# Designing a minibinder for a DUF2913 family protein

The target is a DUF2913 family protein from Enterobacterales, possibly just one domain of it. The binder is a 73-residue minibinder. Every structure and outcome below was computed, and no experiment has tested any of them.

Target sequence: MSQTITRKTGHFAWCALVALHLARREGLVQSDMQKNLFLIRWLATAKKQRRFDRDVTPDIDWLLQQGRTLGSRAKLPQKLDYLYRSCTGALHEQSDLFRLTYALESAKEAGFAYQLLSDKSWHRRHAVSPDTLSNTICLSKNALEQAFDTDGHQTAHLPVKIGGDIAALAELLTQCGWQLITTDNPPLYLLLTLINPSISAG

Starting binder sequence: MSKFELNAEIIRYAKRIGSEYFGKGTAFANIFVRIGAALMRRIYRESGESLTLEELYEAFEERLDEVFEDIFE

This is the structural model for those sequences.
Amino acid sequence: MSQTITRKTGHFAWCALVALHLARREGLVQSDMQKNLFLIRWLATAKKQRRFDRDVTPDIDWLLQQGRTLGSRAKLPQKLDYLYRSCTGALHEQSDLFRLTYALESAKEAGFAYQLLSDKSWHRRHAVSPDTLSNTICLSKNALEQAFDTDGHQTAHLPVKIGGDIAALAELLTQCGWQLITTDNPPLYLLLTLINPSISAG
Amino acid sequence: MSKFELNAEIIRYAKRIGSEYFGKGTAFANIFVRIGAALMRRIYRESGESLTLEELYEAFEERLDEVFEDIFE
């Protein structure tokens, strides 16, 4: 989840919790059933009025569905508090290696498969098909071991071989905090973290 | 199993579980993937890195309440 989406979602959760707090101070909402009904009404109104960015809409929809089907057992105040704390507190710090793996798994949803190759397969001339229908990202097991330290921080550029829509992949990787660097030797590219890099981009 | 391969497997598992509980595209599902993966990595490390994936997921499910105790009721 990007920093911008996290900020927007945290703001949404804060506004909902503040609204509930104010209603409780007025004596209008006391029981769990009353809290649930208040939040359902507030969420539905916020959605209808487009009060929040559409990146937040899936969360509003899910919370509404929970509140309407489960009643007070949905625990909407607790879910909103969890969402707020998760978006405004420090999430678990993730190593560069984890962030890369997450980005590559997310690329599958955009139609890019990845393959983890042995050194032998990596050096073969036909190891990567440049067919646009295949949309494939090939990584070397050895290069992964060499590009990241034991804590998973990137210490060297990561070579990758890519077939398919390079521009689309580069944009997706940038959104995930990874820079795709062109080389003079297609299909070879380099990956570099955009987040606290210990090596220069270039 | 390499650290990359472990990460890939636990991310896939956490995405499936998070989607079942929170729906696709929610911040709840995305947060679950990050926190759940961190817990699974810790469980794996504490075991001396000897668990099979099946054993790891079983251990993770037993501790799932530590991740989202109030949310999974």

The site is mostly helical. Its greasy, aromatic surface includes the target's Trp62, Tyr82, Leu91, Phe98 and Tyr102, with Tyr114 and Leu116 on a neighboring strand. Charged residues, among them Glu105, Lys108 and Glu109, sit along one side.

In the starting model, binder helix 1 laid Phe4, Asn7 and Ile11 against the target's Phe98 region, while Arg12 and Lys15 paired with Glu105 and Glu109. Helix 2 placed Phe28 among Trp62, Leu63 and Tyr82. Each mutant below is compared with the current lead, which at first is this starting design.

## Phe68Leu

Against the target, the Phe68Leu form was predicted to perform on a par with the current lead, which stayed unchanged. Position 68 is on binder helix 3. Neither phenylalanine nor leucine made a steady contact with the target, which probably explains why the swap mattered so little. Elsewhere, the backbone hydrogen bond from binder Phe22 to target Trp62 was lost, without a visible penalty.

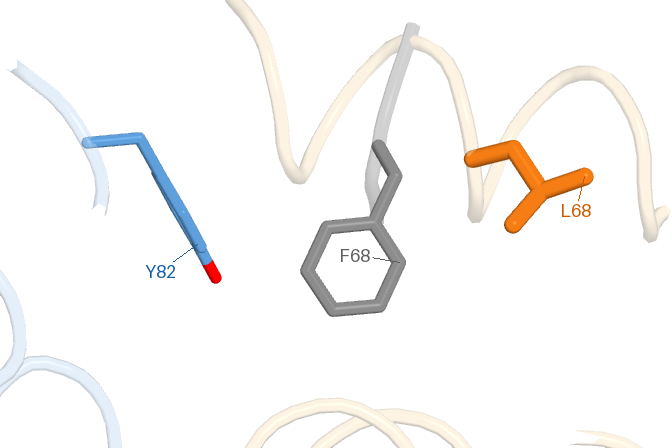
Close-up of Phe68Leu with target Tyr82; the old side chain is gray, the new one orange and the target blue. Each close-up shows one of several predicted models, with close polar atoms joined by dashes; the discussion ignores those that don't recur across predictions.

## Arg34Phe

Per the model, binding after Arg34Phe moved upward relative to the current lead, and the edit was carried forward. Arg34, on binder helix 2, had only grazed the target's Met1, Leu91, His92 and Gln94. Phe34 packed against Leu91, Gln94, Phe98 and Tyr102, and its backbone hydrogen-bonded to Gln94. The likely reason is that an aromatic ring suits this largely greasy patch better than a charged chain.

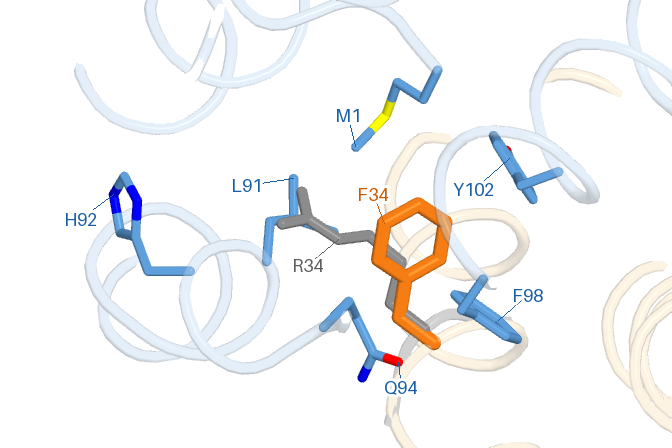
Close-up of Arg34Phe with target residues Met1, Leu91, His92, Gln94, Phe98 and Tyr102.

## Phe34Tyr

The predicted affinity of the Phe34Tyr mutant was flagged as flat, so the current lead kept Phe34. Tyrosine still packed on the target's Gln94, Phe98 and Tyr102, but contact with Leu91 and the backbone hydrogen bond to Gln94 disappeared. The aromatic ring common to both residues may be what counts most here, with the added hydroxyl bringing no clear gain.

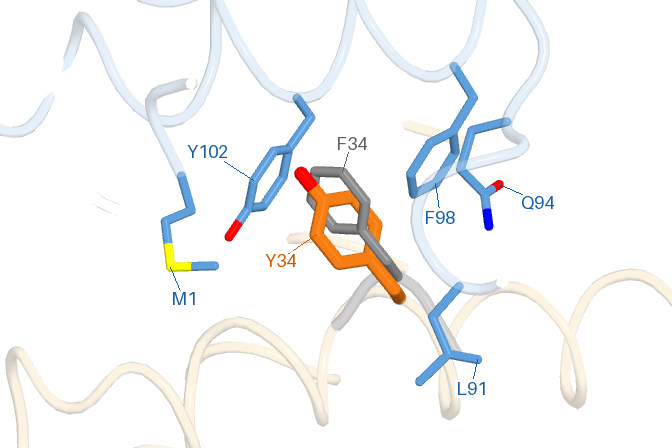
Close-up of Phe34Tyr with target residues Met1, Leu91, Gln94, Phe98 and Tyr102.

## Ala27Asp, Ile31Leu and Phe34Tyr

The combined effect of Ala27Asp, Ile31Leu and Phe34Tyr was predicted to be unfavorable for binding, and none was kept. All three positions lie on binder helix 2. Asp27 gained a hydrogen bond to target Thr9 and kept its backbone bond to Asp59, but it also brought a negative charge close to that same Asp59. Leu31 still packed on Ser86 and added Met1, while Tyr34 kept its predecessor's packing. Charge repulsion at position 27 is a plausible cause, though the edits were not separated.

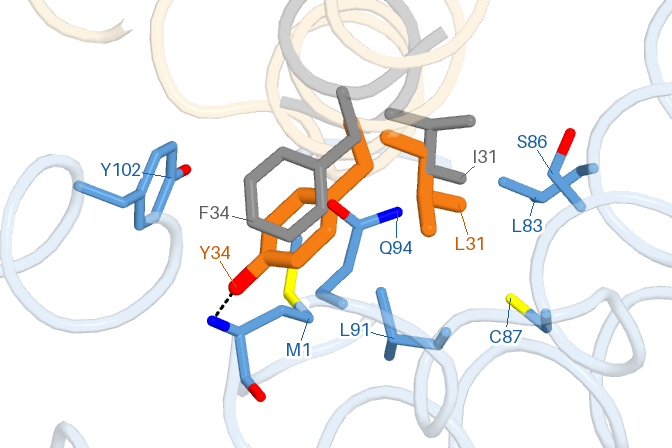
Close-up of Phe34Tyr and Ile31Leu with target residues Met1, Leu83, Ser86, Cys87, Leu91, Gln94 and Tyr102.

## Arg12Lys, Phe22Asn and Phe68Ala

Against the target, the form carrying Arg12Lys, Phe22Asn and Phe68Ala was predicted to perform far worse than the current lead, which was retained. On binder helix 1, Arg12 had formed a salt bridge with target Glu105 and a hydrogen bond to Tyr114. Lys12 made neither and sat near the like-charged Lys108. Asn22 largely gave up Phe22's packing on Trp62, while position 68 touched nothing steadily before or after. The whole binder also shifted in the model. Lost polar pairing and lost aromatic packing may both have contributed; this mutant cannot divide the blame.

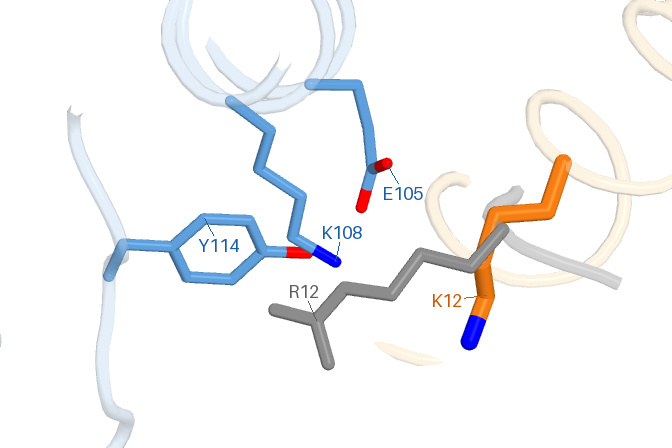
Close-up of Arg12Lys with target residues Glu105, Lys108 and Tyr114.

## Ile11Met, Lys15Leu and Phe68Met

Per the model, binding after Ile11Met, Lys15Leu and Phe68Met moved downward relative to the current lead, so all three were dropped. Met11, on helix 1, kept Ile11's packing on the target's Phe98, Thr101 and Tyr102 but not on Glu105. One helical turn along, Lys15 had hydrogen-bonded to Ser106 and paired with Glu109; Leu15 had no steady contact. Position 68 again stayed clear of the target. Losing a positive charge opposite Glu109 is a reasonable suspect, but not an isolated one.

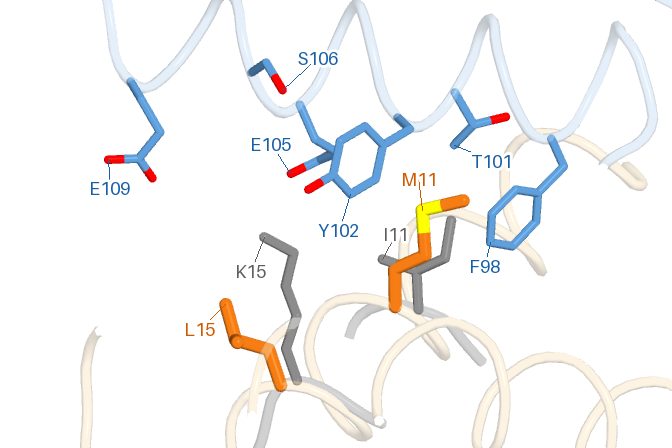
Close-up of Ile11Met and Lys15Leu with target residues Phe98, Thr101, Tyr102, Glu105, Ser106 and Glu109.

## Ile11Ser

The Ile11Ser mutant's predicted affinity was flagged down, and the current lead kept Ile11. The isoleucine had packed on the target's Phe98, Thr101, Tyr102 and Glu105, whereas the serine only brushed Phe98. New contacts to Trp62 from binder Tyr21 and Phe72 did not make up for it. The inference is that a small, polar side chain fills this greasy spot poorly.

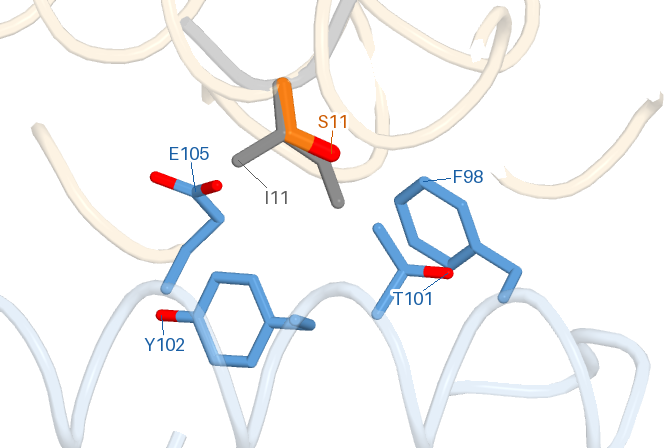
Close-up of Ile11Ser with target residues Phe98, Thr101, Tyr102 and Glu105.

## Asn30Leu

The effect of Asn30Leu was predicted to be neutral for binding, and the current lead did not change. On helix 2, Asn30 had packed on target Met1 and hydrogen-bonded to Tyr102. Leu30 packed on Ser2 and Tyr102 instead. A lost hydrogen bond and a greasier contact may roughly have offset each other.

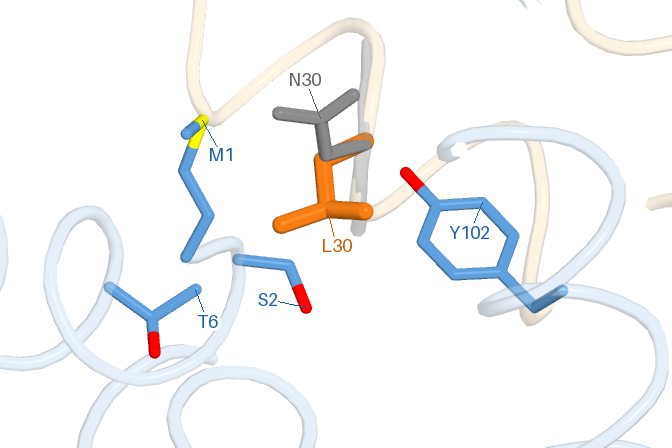
Close-up of Asn30Leu with target residues Met1, Ser2, Thr6 and Tyr102.

## Asn7Tyr, Gly25Val and Ala27Arg

Against the target, the form with Asn7Tyr, Gly25Val and Ala27Arg was predicted to perform worse than the current lead, and none of the edits was adopted. Tyr7, on helix 1, kept Asn7's packing on the target's Phe98 and Thr101 and added Leu97. Val25, in the loop before helix 2, lost a faint touch on Pro58. Arg27 reached Ile5 and the backbone of Asp55, but gave up Thr9 and the backbone hydrogen bond to Asp59. That lost bond may have hurt, yet the mutant does not show which edit was responsible.

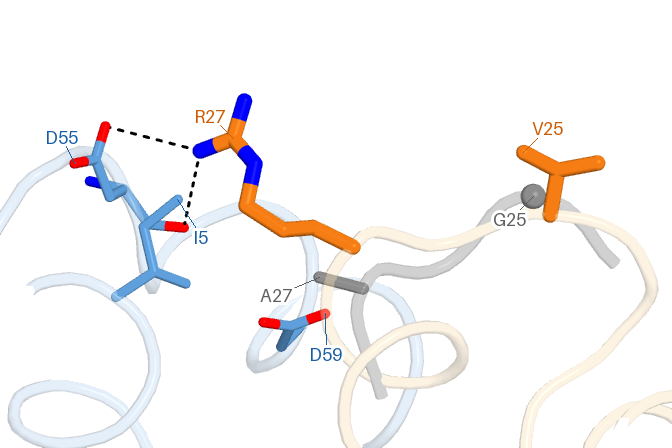
Close-up of Ala27Arg and Gly25Val with target residues Ile5, Asp55 and Asp59, the old binder laid onto the new pose.

## Ala8Tyr

Per the model, binding after Ala8Tyr moved sharply downward relative to the current lead, which kept Ala8. This small helix 1 residue had sat lightly beside the target's Thr101, Glu105 and Tyr114. With tyrosine there, the model could not place the binder reliably, so its new contacts cannot be read. Size is the likely problem: the interface seems to have little room at this point.

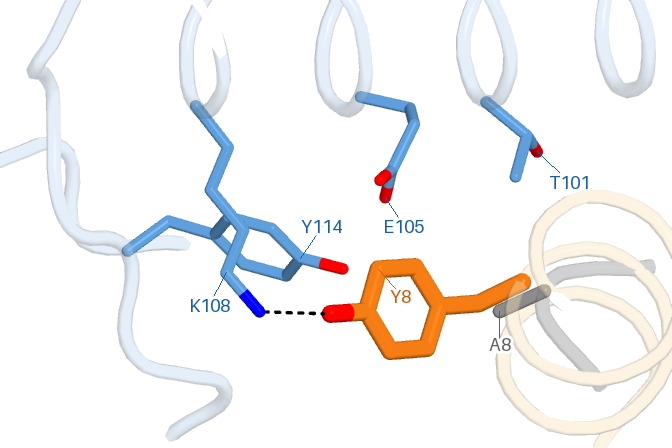
Close-up of Ala8Tyr with target residues Thr101, Glu105, Lys108 and Tyr114.

## Arg12Glu

The Arg12Glu mutant's predicted affinity was flagged far down, and Arg12 stayed in the current lead. The salt bridge to target Glu105 and the hydrogen bond to Tyr114 both vanished, leaving Glu12 without a steady contact. Putting a negative charge where arginine had paired with a glutamate probably explains the drop. This time, position 12 was the only one altered.

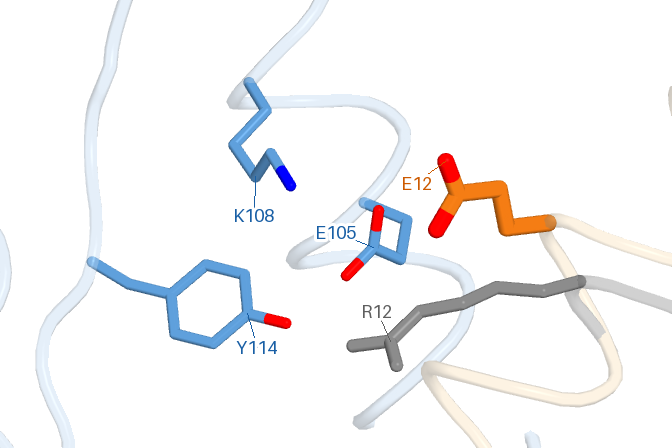
Close-up of Arg12Glu with target residues Glu105, Lys108 and Tyr114.

## Phe22Met, Phe28Ala and Glu73Ile

The joint effect of Phe22Met, Phe28Ala and Glu73Ile was predicted to be neutral for binding, so the current lead stood. Met22 still packed on target Trp62. Ala28 kept Trp62 and the backbone hydrogen bond to Asp59 but lost Leu63, Lys79, Tyr82 and Leu83. Near the binder's end, Ile73 lost a backbone hydrogen bond to Lys75. New contacts from binder Phe68 to Tyr82 and from Ile71 to Lys79 may have compensated, but the contacts do not settle why so much lost packing cost so little.

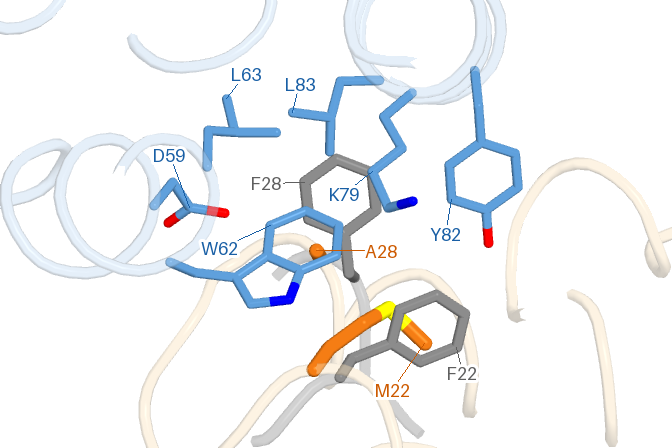
Close-up of Phe28Ala and Phe22Met with target residues Asp59, Trp62, Leu63, Lys79, Tyr82 and Leu83.

## Ala27Gln

Against the target, the Ala27Gln form was predicted to perform on a par with the current lead, which kept Ala27. Gln27 preserved the packing on target Thr9 and the backbone hydrogen bond to Asp59, and added Ile5. An uncharged side chain of this length appears tolerable at the start of helix 2.

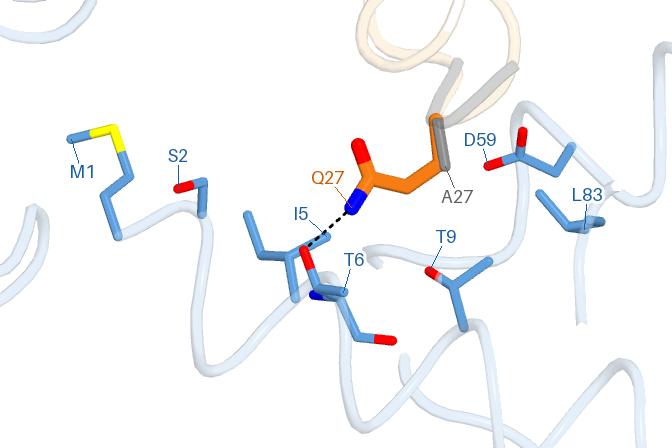
Close-up of Ala27Gln with target residues Met1, Ser2, Ile5, Thr6, Thr9, Asp59 and Leu83.

## Ile35Lys

Per the model, binding after Ile35Lys moved downward relative to the current lead, and the edit was left out. Ile35, on helix 2, had packed on target Tyr82. Lys35 only skimmed Tyr82 and Glu93, and binder Asn30 lost its packing on Met1. Trading a greasy contact for a charged chain that formed no salt bridge is the likely cost.

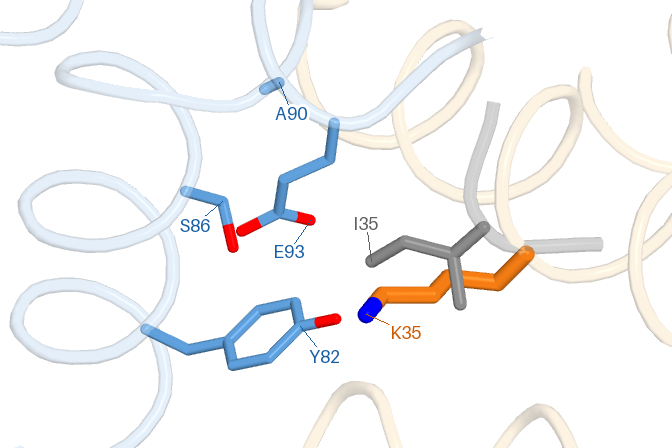
Close-up of Ile35Lys with target residues Tyr82, Ser86, Ala90 and Glu93.

## Ala37Gly

The Ala37Gly mutant's predicted affinity was flagged up, and Gly37 joined Phe34 in the current lead. The contacts do not readily explain this. On helix 2, Ala37 had packed on target Phe98, and glycine barely reached it. Binder Tyr21 gained a backbone hydrogen bond to Trp62, but the same bond had appeared in the weaker Ile11Ser mutant, so it is a thin explanation.

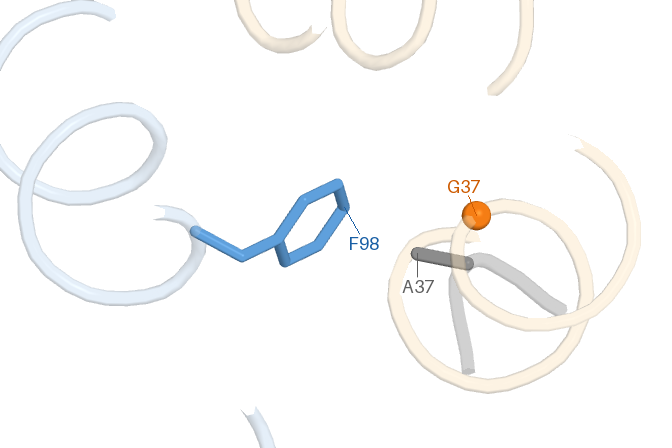
Close-up of Ala37Gly with target Phe98.

## Ala14Leu, Asn30Leu and Ile71Met

The combined effect of Ala14Leu, Asn30Leu and Ile71Met was predicted to be favorable for binding, and all three were carried forward. Leu14, on helix 1, had no steady target contact, like the alanine before it. Leu30 packed on target Met1 and Tyr102, giving up Asn30's hydrogen bond. Met71, near the binder's end, kept Tyr82 and added packing and a backbone hydrogen bond to Lys79. Binder Ile10 and Val33 also came to pack on Phe98. More greasy contact may have helped, but the gain belongs to the set; Asn30Leu alone had been neutral in an earlier lead.

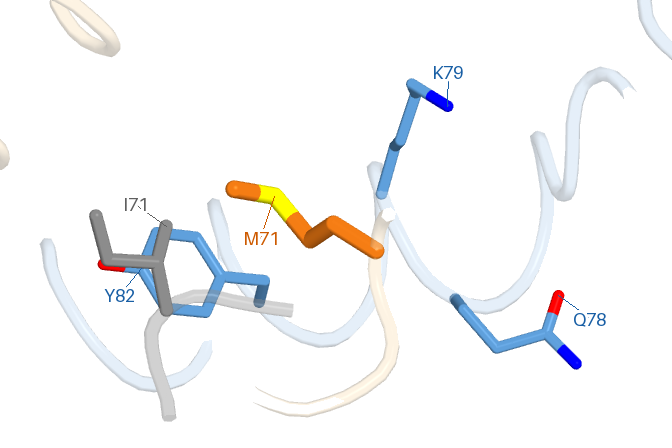
Close-up of Ile71Met with target residues Gln78, Lys79 and Tyr82, the old binder laid onto the new pose.

## Phe4Leu, Ile10Val and Phe34Tyr

Against the target, the form with Phe4Leu, Ile10Val and Phe34Tyr was predicted to perform worse than the current lead, and all three were rejected. Leu4, on helix 1, kept target residues Leu116 and Leu144 but lost Thr101, Leu104 and Tyr114. Val10 no longer packed on Phe98. Tyr34 lost Met1, Leu91 and Arg99 while keeping Gln94, Phe98 and Tyr102. Smaller side chains at positions 4 and 10 plausibly left the surface less well covered, though their effects remain tangled.

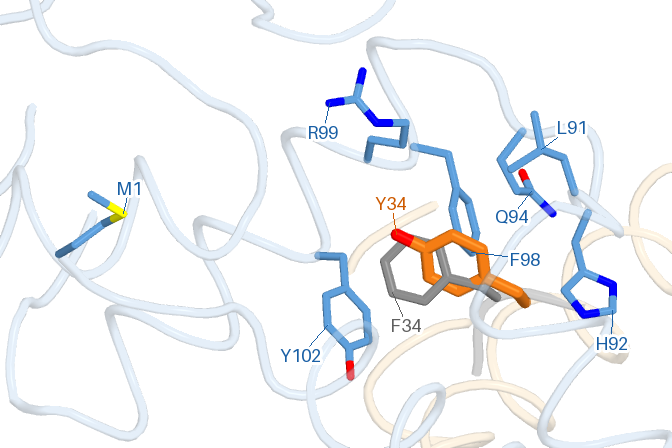
Close-up of Phe34Tyr with target residues Met1, Leu91, His92, Gln94, Phe98, Arg99 and Tyr102.

## Ile10Met

Per the model, binding after Ile10Met moved far downward relative to the current lead, so Ile10 remained. Met10 lost the packing on target Phe98, and binder Val33 and Arg41 came away from Phe98 too. Methionine is just as greasy as isoleucine, so polarity is not the issue; its longer, more flexible shape may fit less well here.

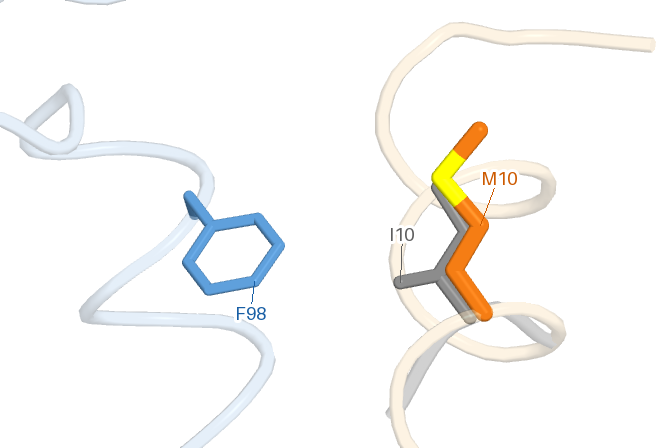
Close-up of Ile10Met with target Phe98.

## The best design

The best design overall was the lead carrying Arg34Phe, Ala37Gly, Ala14Leu, Asn30Leu and Ile71Met. It was predicted to bind far better than the starting design, with a confidently modeled interface.

Final binder sequence: MSKFELNAEIIRYLKRIGSEYFGKGTAFALIFVFIGGALMRRIYRESGESLTLEELYEAFEERLDEVFEDMFE

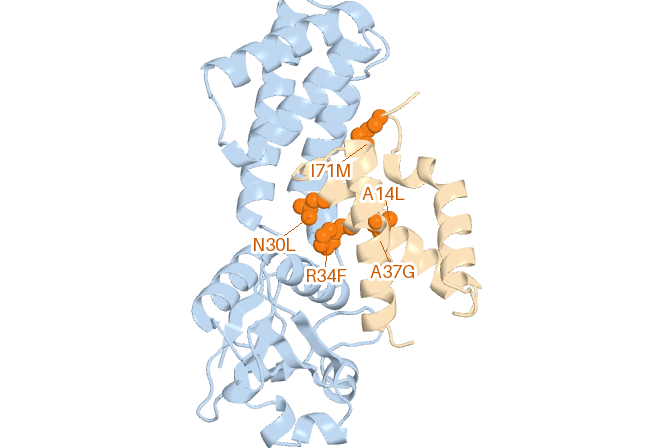
The whole final complex, with the target pale blue, the binder pale orange and the side chains that differ from the start shown as orange spheres.

## What this target wants from a binder

The predictions favor a greasy helical face over the target's Phe98 and Tyr102, with charges placed precisely at its edge. Position 34 favors an aromatic: phenylalanine beat arginine, and tyrosine alone matched it. Position 11 favors a greasy side chain over serine. Position 10 favors isoleucine over methionine, and valine there appeared only in a losing combination.

Position 12 favors arginine, which can pair with Glu105 and reach Tyr114. Glutamate was strongly disfavored, and lysine fell within a group that did far worse. Lys15, facing Glu109, looks worth keeping, though its loss was never tested alone.

Around Trp62 and Tyr82, greasy contacts at positions 22, 31, 35 and 71 fit the site. Lysine at 35 was unfavorable. Phe28 makes broad contact, yet a group that replaced it with alanine held level, so it may be less essential than it looks. Position 27 accepts alanine or glutamine; aspartate and arginine occurred only in losing groups.

The predictions advise against bulk at position 8, negative charge facing Glu105, and small polar or unpaired charged side chains on the greasy face. Contacts are not the whole story, however: glycine at 37 was favored despite touching the target less.